# Mutating a nanobody against a Proteus vulgaris repeat protein

The target was a tetratricopeptide repeat protein from Proteus vulgaris, possibly a single domain of it. The site was a tyrosine-rich surface of helices and their connecting loops.

Target sequence: MPNTKDEFYSLIKLADDGNSEANWMVSVIYQQSGNNVEAEKYYQRSIDRQDDYMGPSAVNLGYMYDKNNNIKKAMELFHQAGDAGYYGGYQAVGTEYFLGRDIPLNFEKARFYYKKAAELGCYECQYYIDNWDGVVKLKMKDLKIEK

Starting nanobody (VHH): EVQLLESGGGLVQAGDSLRLSCAASGRRVEDLAFGWFRQAPGKEREFVAAIGWLLGITYYADSVKGRFTISRDNAKNTVYLQMNSLKPEDTAIYYCAAAWNFYNGSPKKALWYLYWGQGTQVTVSS

Residues are numbered sequentially along each chain, without an antibody numbering scheme. Initially, the binder's CDR2 lay against the target's C-terminal helices, CDR3 stretched from target Trp24 to Glu124, and CDR1 formed salt bridges with target Asp66 and Arg101.

Nothing was measured at the bench: all structures and effects on binding were computed. Each mutant was made from, and compared with, the best design so far, called the incumbent.

## Mutant 1

Leu111→Lys left predicted binding about the same. This CDR3 leucine had rested against target Glu21 and Trp24, whereas lysine only grazed Trp24 and Tyr53. Binder Arg27 also lost its salt bridge to target Asp66. Neither loss seemed costly, but the starting design stayed the incumbent.

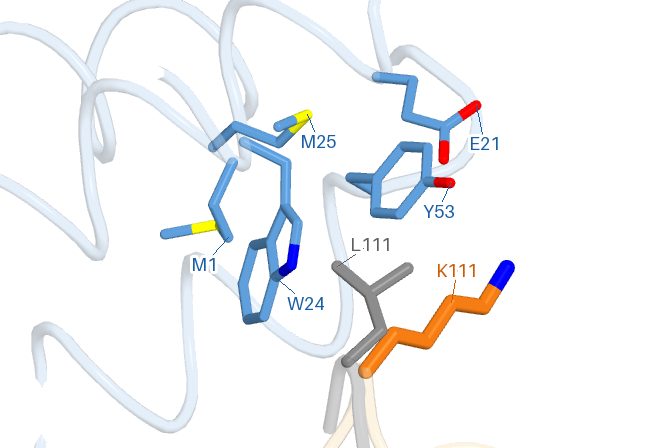
Leu111→Lys near target Glu21, Trp24 and Tyr53, with the old side chain gray, the new one orange and target residues blue. Here and below, any dashes link polar atoms that lie close in one sampled model; the text goes by what most predictions agree on, which may be fewer bonds.

## Mutant 2

Leu114→Arg was far inferior by the score and was discarded. In CDR3, leucine had touched target Val28 and Gln31, with its backbone hydrogen-bonded to Gln32. The mutant could not be placed reliably on the target. A long, charged side chain may fit poorly against this helix, though no contacts were available to confirm that.

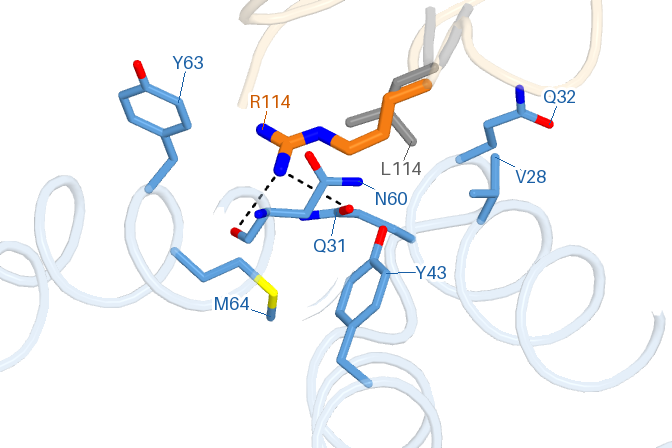
Leu114→Arg beside target Val28, Gln31 and Gln32.

## Mutant 3

Phe102→Trp/Leu114→His was predicted to bind worse and was dropped. In CDR3, tryptophan kept the backbone hydrogen bond to target Tyr87 but lost phenylalanine's contact with Glu124. Histidine lay against target Val28 and Asn60, while the backbone bond to Gln32 passed to binder Trp116. Binder Trp53, Tyr59 and Asn101 each lost a hydrogen bond. Either mutation could have caused the decline.

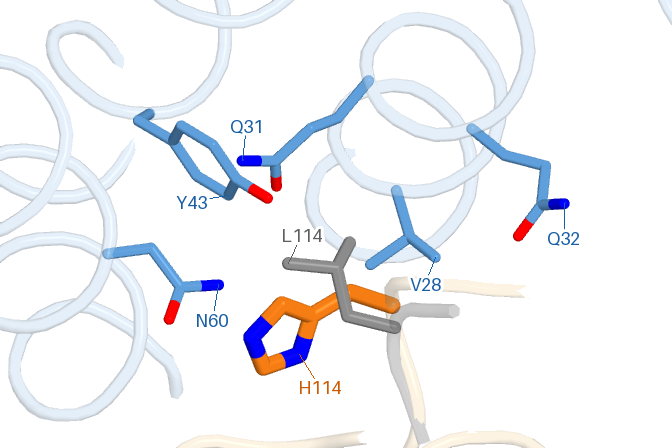
Leu114→His among target Val28, Gln32 and Asn60.

## Mutant 4

With Gly105→Asn, the nanobody was far more likely to bind, by the model, and this mutant became the incumbent. The CDR3 glycine had offered only a backbone hydrogen bond to target Tyr87. Asparagine kept it, added packing and another hydrogen bond to Tyr87, and bonded to the backbone of target Gly121 and Tyr123.

A short amide can both donate and accept hydrogen bonds, which probably let it bridge these two parts of the target. That apparently outweighed the bonds lost from binder Tyr59 to target Glu124 and from binder Asn101 to target Gly88.

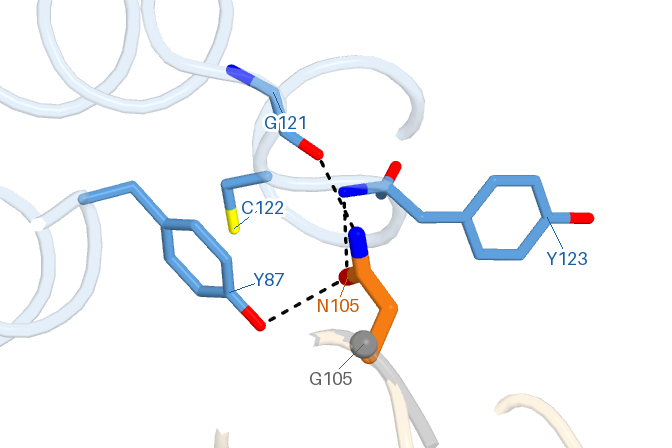
Gly105→Asn with target Tyr87, Gly121 and Tyr123.

## Mutant 5

Phe102→His/Asn105→Lys was expected to be a much weaker binder and was rejected. Lysine held no stable contact where asparagine had made its network. Histidine left target Tyr87 and Glu124 for Pro56, Val59, Tyr86 and Gly88, hydrogen-bonding to Asn60 and Tyr86. CDR3 appeared to have shifted, and its new bonds did not compensate.

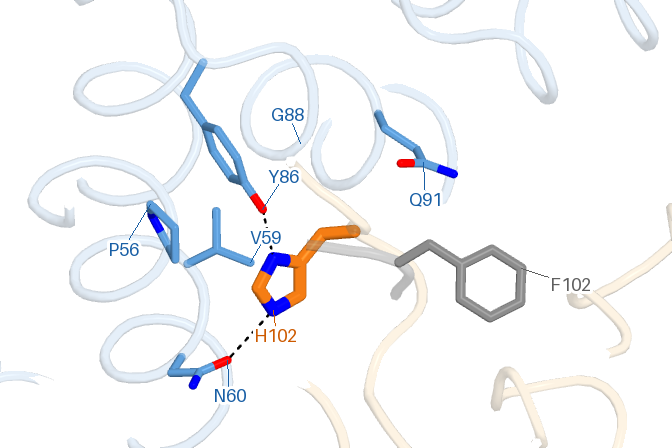
Phe102→His near target Pro56, Asn60 and Tyr86, with the old binder laid onto the new pose.

## Mutant 6

Tyr59→Gly was inferior by the score, so tyrosine was retained. This CDR2 ring had leaned on target Tyr123, and glycine, lacking a side chain, made no lasting contact. Binder Phe102 and Tyr103 also lost some packing. Tyr59 had already lost its hydrogen bond in the incumbent, so its value probably lay in aromatic contact or support for neighboring residues.

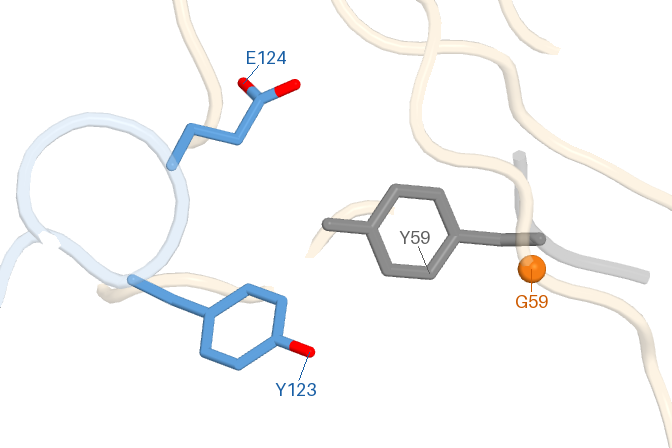
Tyr59→Gly opposite target Tyr123 and Glu124.

## Mutant 7

Tyr103→Trp/Leu114→Arg was predicted to bind far worse and was set aside. Tyr103, in CDR3, had nestled among target Trp24, Pro56, Val59, Asn60 and Tyr86, with a hydrogen bond to Asn60. No dependable pose emerged for the mutant. Tryptophan might have been too bulky, but Arg114 alone had already unsettled the pose, so tryptophan's effect remained unknown.

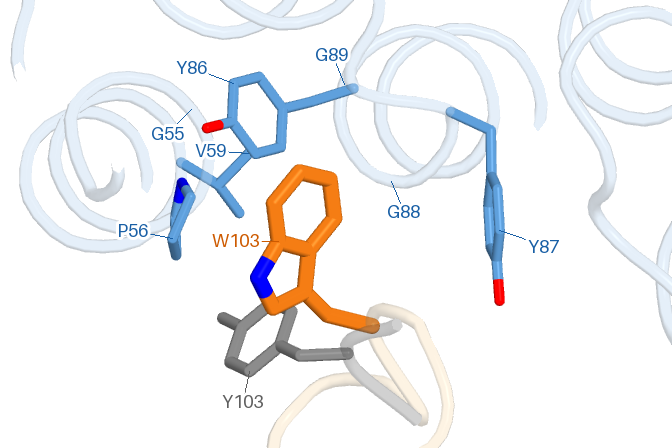
Tyr103→Trp near target Pro56, Val59 and Tyr86.

## Mutant 8

Trp100→Val/Tyr103→Phe was much less likely to bind, by the model, and was not kept. Valine preserved CDR3's contact with target Tyr63. Phenylalanine, with no hydroxyl, lost the bond to target Asn60 and touched only Tyr86. Binder Leu111 also let go of target Trp24, and binder Leu114 lost its bond to Gln32. The contacts pointed toward position 103, although the pairing prevented a firm assignment.

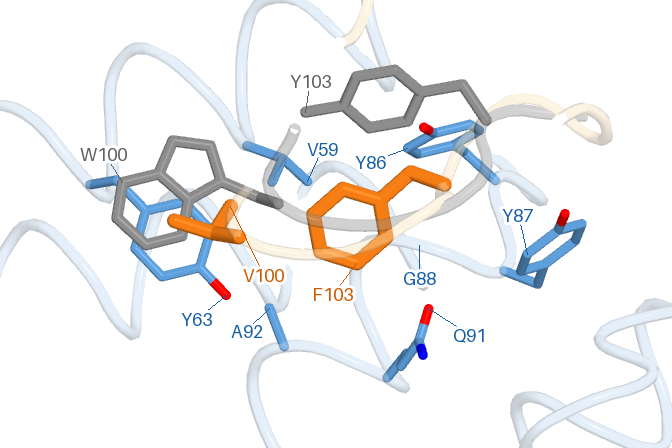
Trp100→Val/Tyr103→Phe with target Val59, Tyr63 and Tyr86.

## Mutant 9

Tyr103→Leu was far inferior by the score, leaving the incumbent in place. Like phenylalanine, leucine retained only the contact with target Tyr86, and binder Phe102 came away from target Glu124. This single mutation isolated the importance of Tyr103. Hydrophobicity alone seemed insufficient in a pocket that suited a long ring with a polar tip.

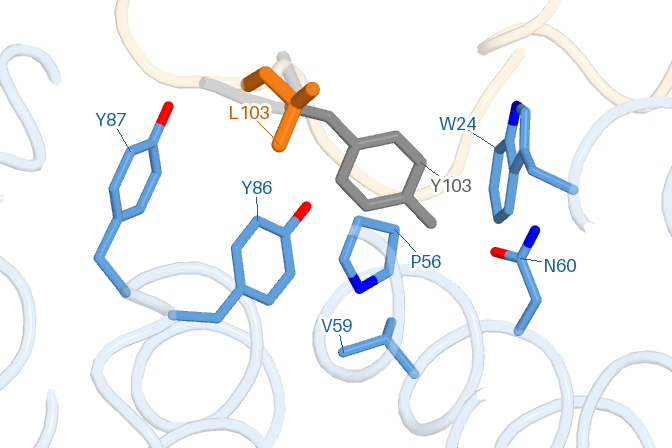
Tyr103→Leu among target Trp24, Asn60 and Tyr86.

## Mutant 10

A weaker binder was expected from Asn104→Tyr/Leu111→Ala, and neither CDR3 mutation was carried forward. Tyrosine kept the backbone bond to target Tyr87, adding packing against Pro56 and Tyr86 and a bond to the Asp52 backbone. Alanine merely brushed target Trp24, giving up leucine's backbone bond there and its contact with Met25. Binder Tyr103 lost touch with target Val59. Those losses may have outweighed the gains, but neither mutation was tested alone.

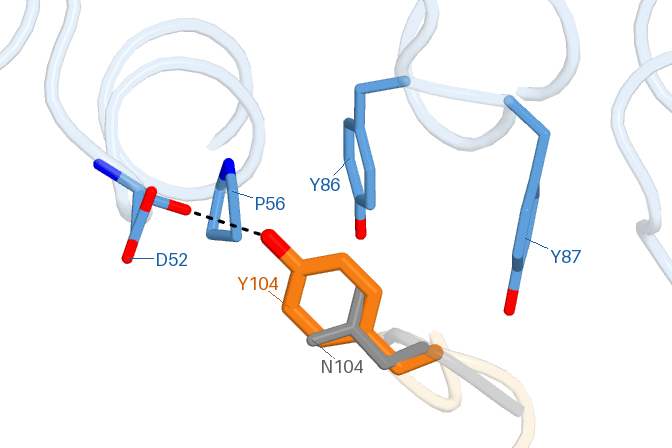
Asn104→Tyr beside target Asp52, Pro56, Tyr86 and Tyr87.

## Mutant 11

Phe102→Arg/Asn105→Ile was predicted to bind much worse and was abandoned. Its placement was too uncertain to yield contacts. Isoleucine's side chain could not reproduce asparagine's hydrogen bonds, and arginine put a charge where a ring had met target Glu124. Either or both might have been responsible.

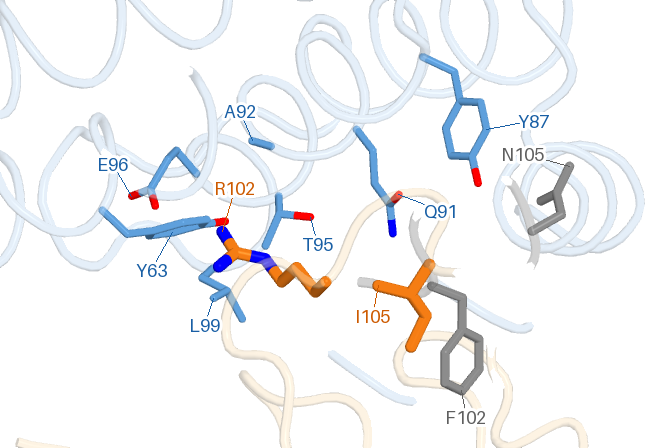
Phe102→Arg/Asn105→Ile near target Tyr87, Gln91 and Thr95, with the mutant laid onto the earlier design's pose.

## Mutant 12

Leu55→Met/Trp100→Tyr was about level by the score and did not displace the incumbent. In CDR2, methionine kept leucine's packing against target Tyr127, Tyr128 and Val135 and its backbone bond to Tyr128, while also reaching Leu138. Tyr100 touched target Asn60 as well as Tyr63. Both positions seemed to accept similar side chains, though the extra contacts brought no evident benefit.

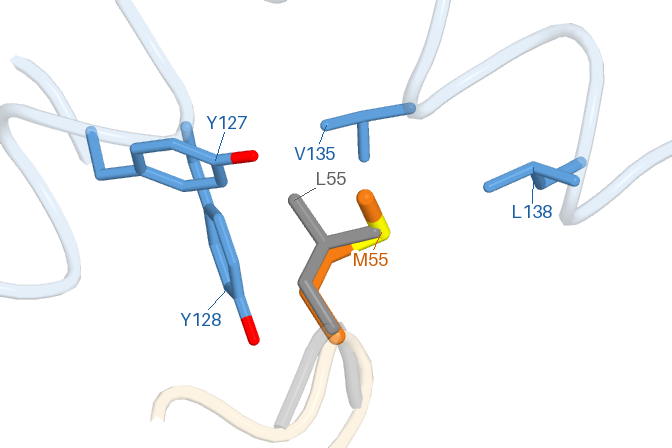
Leu55→Met against target Tyr127, Tyr128, Val135 and Leu138.

## Mutant 13

By the model, Tyr59→Lys/Asn105→Gln was far less likely to bind, and it was discarded. Neither new side chain engaged the target consistently, so the ring contact with target Tyr123 and the asparagine network both disappeared. Binder Phe102 and Asn104 also lost their backbone bonds to target Tyr87. Glutamine's extra methylene may have misplaced the amide, but losing Tyr59 had been harmful by itself.

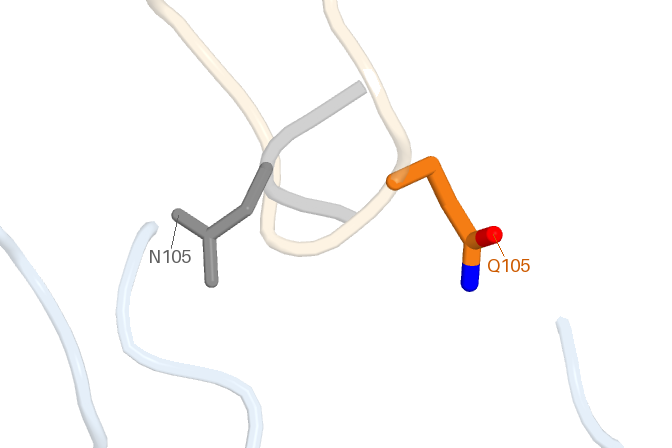
Asn105→Gln with the old binder laid onto the new pose and no target residue close enough to draw.

## Mutant 14

Leu55→Ile/Trp112→Phe was predicted to bind better and became the incumbent. Isoleucine kept the packing against target Tyr127 and Tyr128 and the backbone bond to Tyr128, but lost Val135. In CDR3, phenylalanine stayed against target Trp24 and Tyr53 while releasing Pro56. Binder Asn101 gained a hydrogen bond to target Tyr86, whereas binder Tyr103 lost its Asn60 bond and some packing. The contacts did not explain the improvement, and neither mutation could be credited separately.

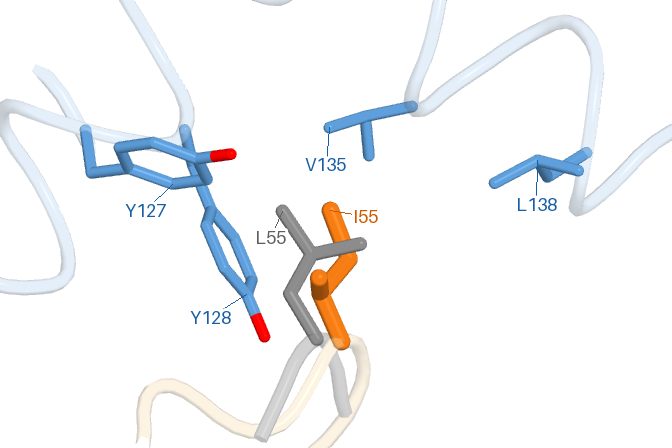
Leu55→Ile beside target Tyr127, Tyr128 and Val135.

## Mutant 15

Trp100→Tyr/Asn101→Gln was superior by the score, and both mutations were kept. Tyr100 again added target Asn60 to its Tyr63 contact. Glutamine traded asparagine's bond to target Tyr86 for one to the Gly88 backbone, and fitted against Val59, Gly88 and Gln91.

Binder Tyr103 regained its Asn60 bond and its packing against target Trp24 and Val59. Binder Arg27 lost its salt bridge to target Asp66, and binder Trp53 its bond to Thr95. Since Tyr100 had appeared in a neutral mutant, glutamine's longer reach was a plausible, unproven cause of the gain.

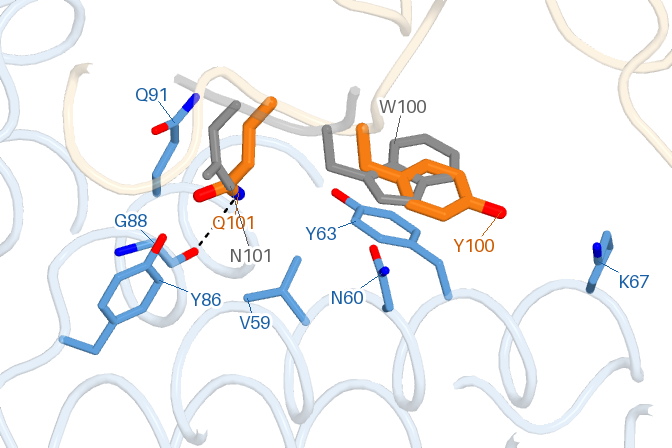
Trp100→Tyr/Asn101→Gln with target Val59, Asn60, Tyr63, Gly88 and Gln91.

## The best design and what the target favored

Mutant 15 was the best overall, carrying Leu55→Ile/Trp100→Tyr/Asn101→Gln/Gly105→Asn/Trp112→Phe. It was expected to be a much stronger binder than the start, and its interface was modelled with confidence.

Final sequence: EVQLLESGGGLVQAGDSLRLSCAASGRRVEDLAFGWFRQAPGKEREFVAAIGWLIGITYYADSVKGRFTISRDNAKNTVYLQMNSLKPEDTAIYYCAAAYQFYNNSPKKALFYLYWGQGTQVTVSS

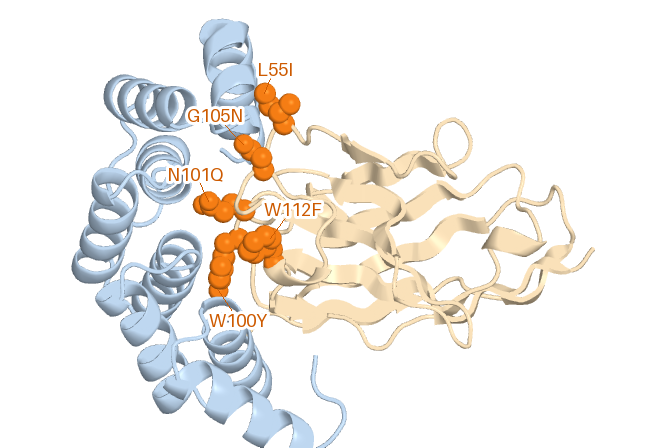
The whole final complex, with the target pale blue, the binder pale orange and side chains that differ from the start as orange spheres.

The predictions most clearly favored two CDR3 residues. Asn105 supplied a short amide linking target Tyr87 to the backbone of Gly121 and Tyr123. Tyr103 set a polar-tipped ring among target Trp24, Pro56, Val59, Asn60 and Tyr86. Around them, the binder's backbone at 102 and 104 bonded to target Tyr87. The best design also had Gln101 reaching target Gly88, rings at 100 and 112 facing target Tyr63 and Trp24, and leucines at 111 and 114 along the Trp24 helix.

In CDR2, the predictions favored a ring at 59 against target Tyr123 and a nonpolar side chain at 55 against Tyr127 and Tyr128. Binder Trp53, Leu54 and Ile57 completed that patch but were never varied.

The predictions argued against arginine at binder position 114, leucine at 103 and glycine at 59. Every mutant that replaced Asn105, Tyr103 or Phe102 fared worse, although most carried a second mutation. Preserving the hydrogen bonds around target Tyr87 and the aromatic packing appeared more useful than simply adding contacts or charge.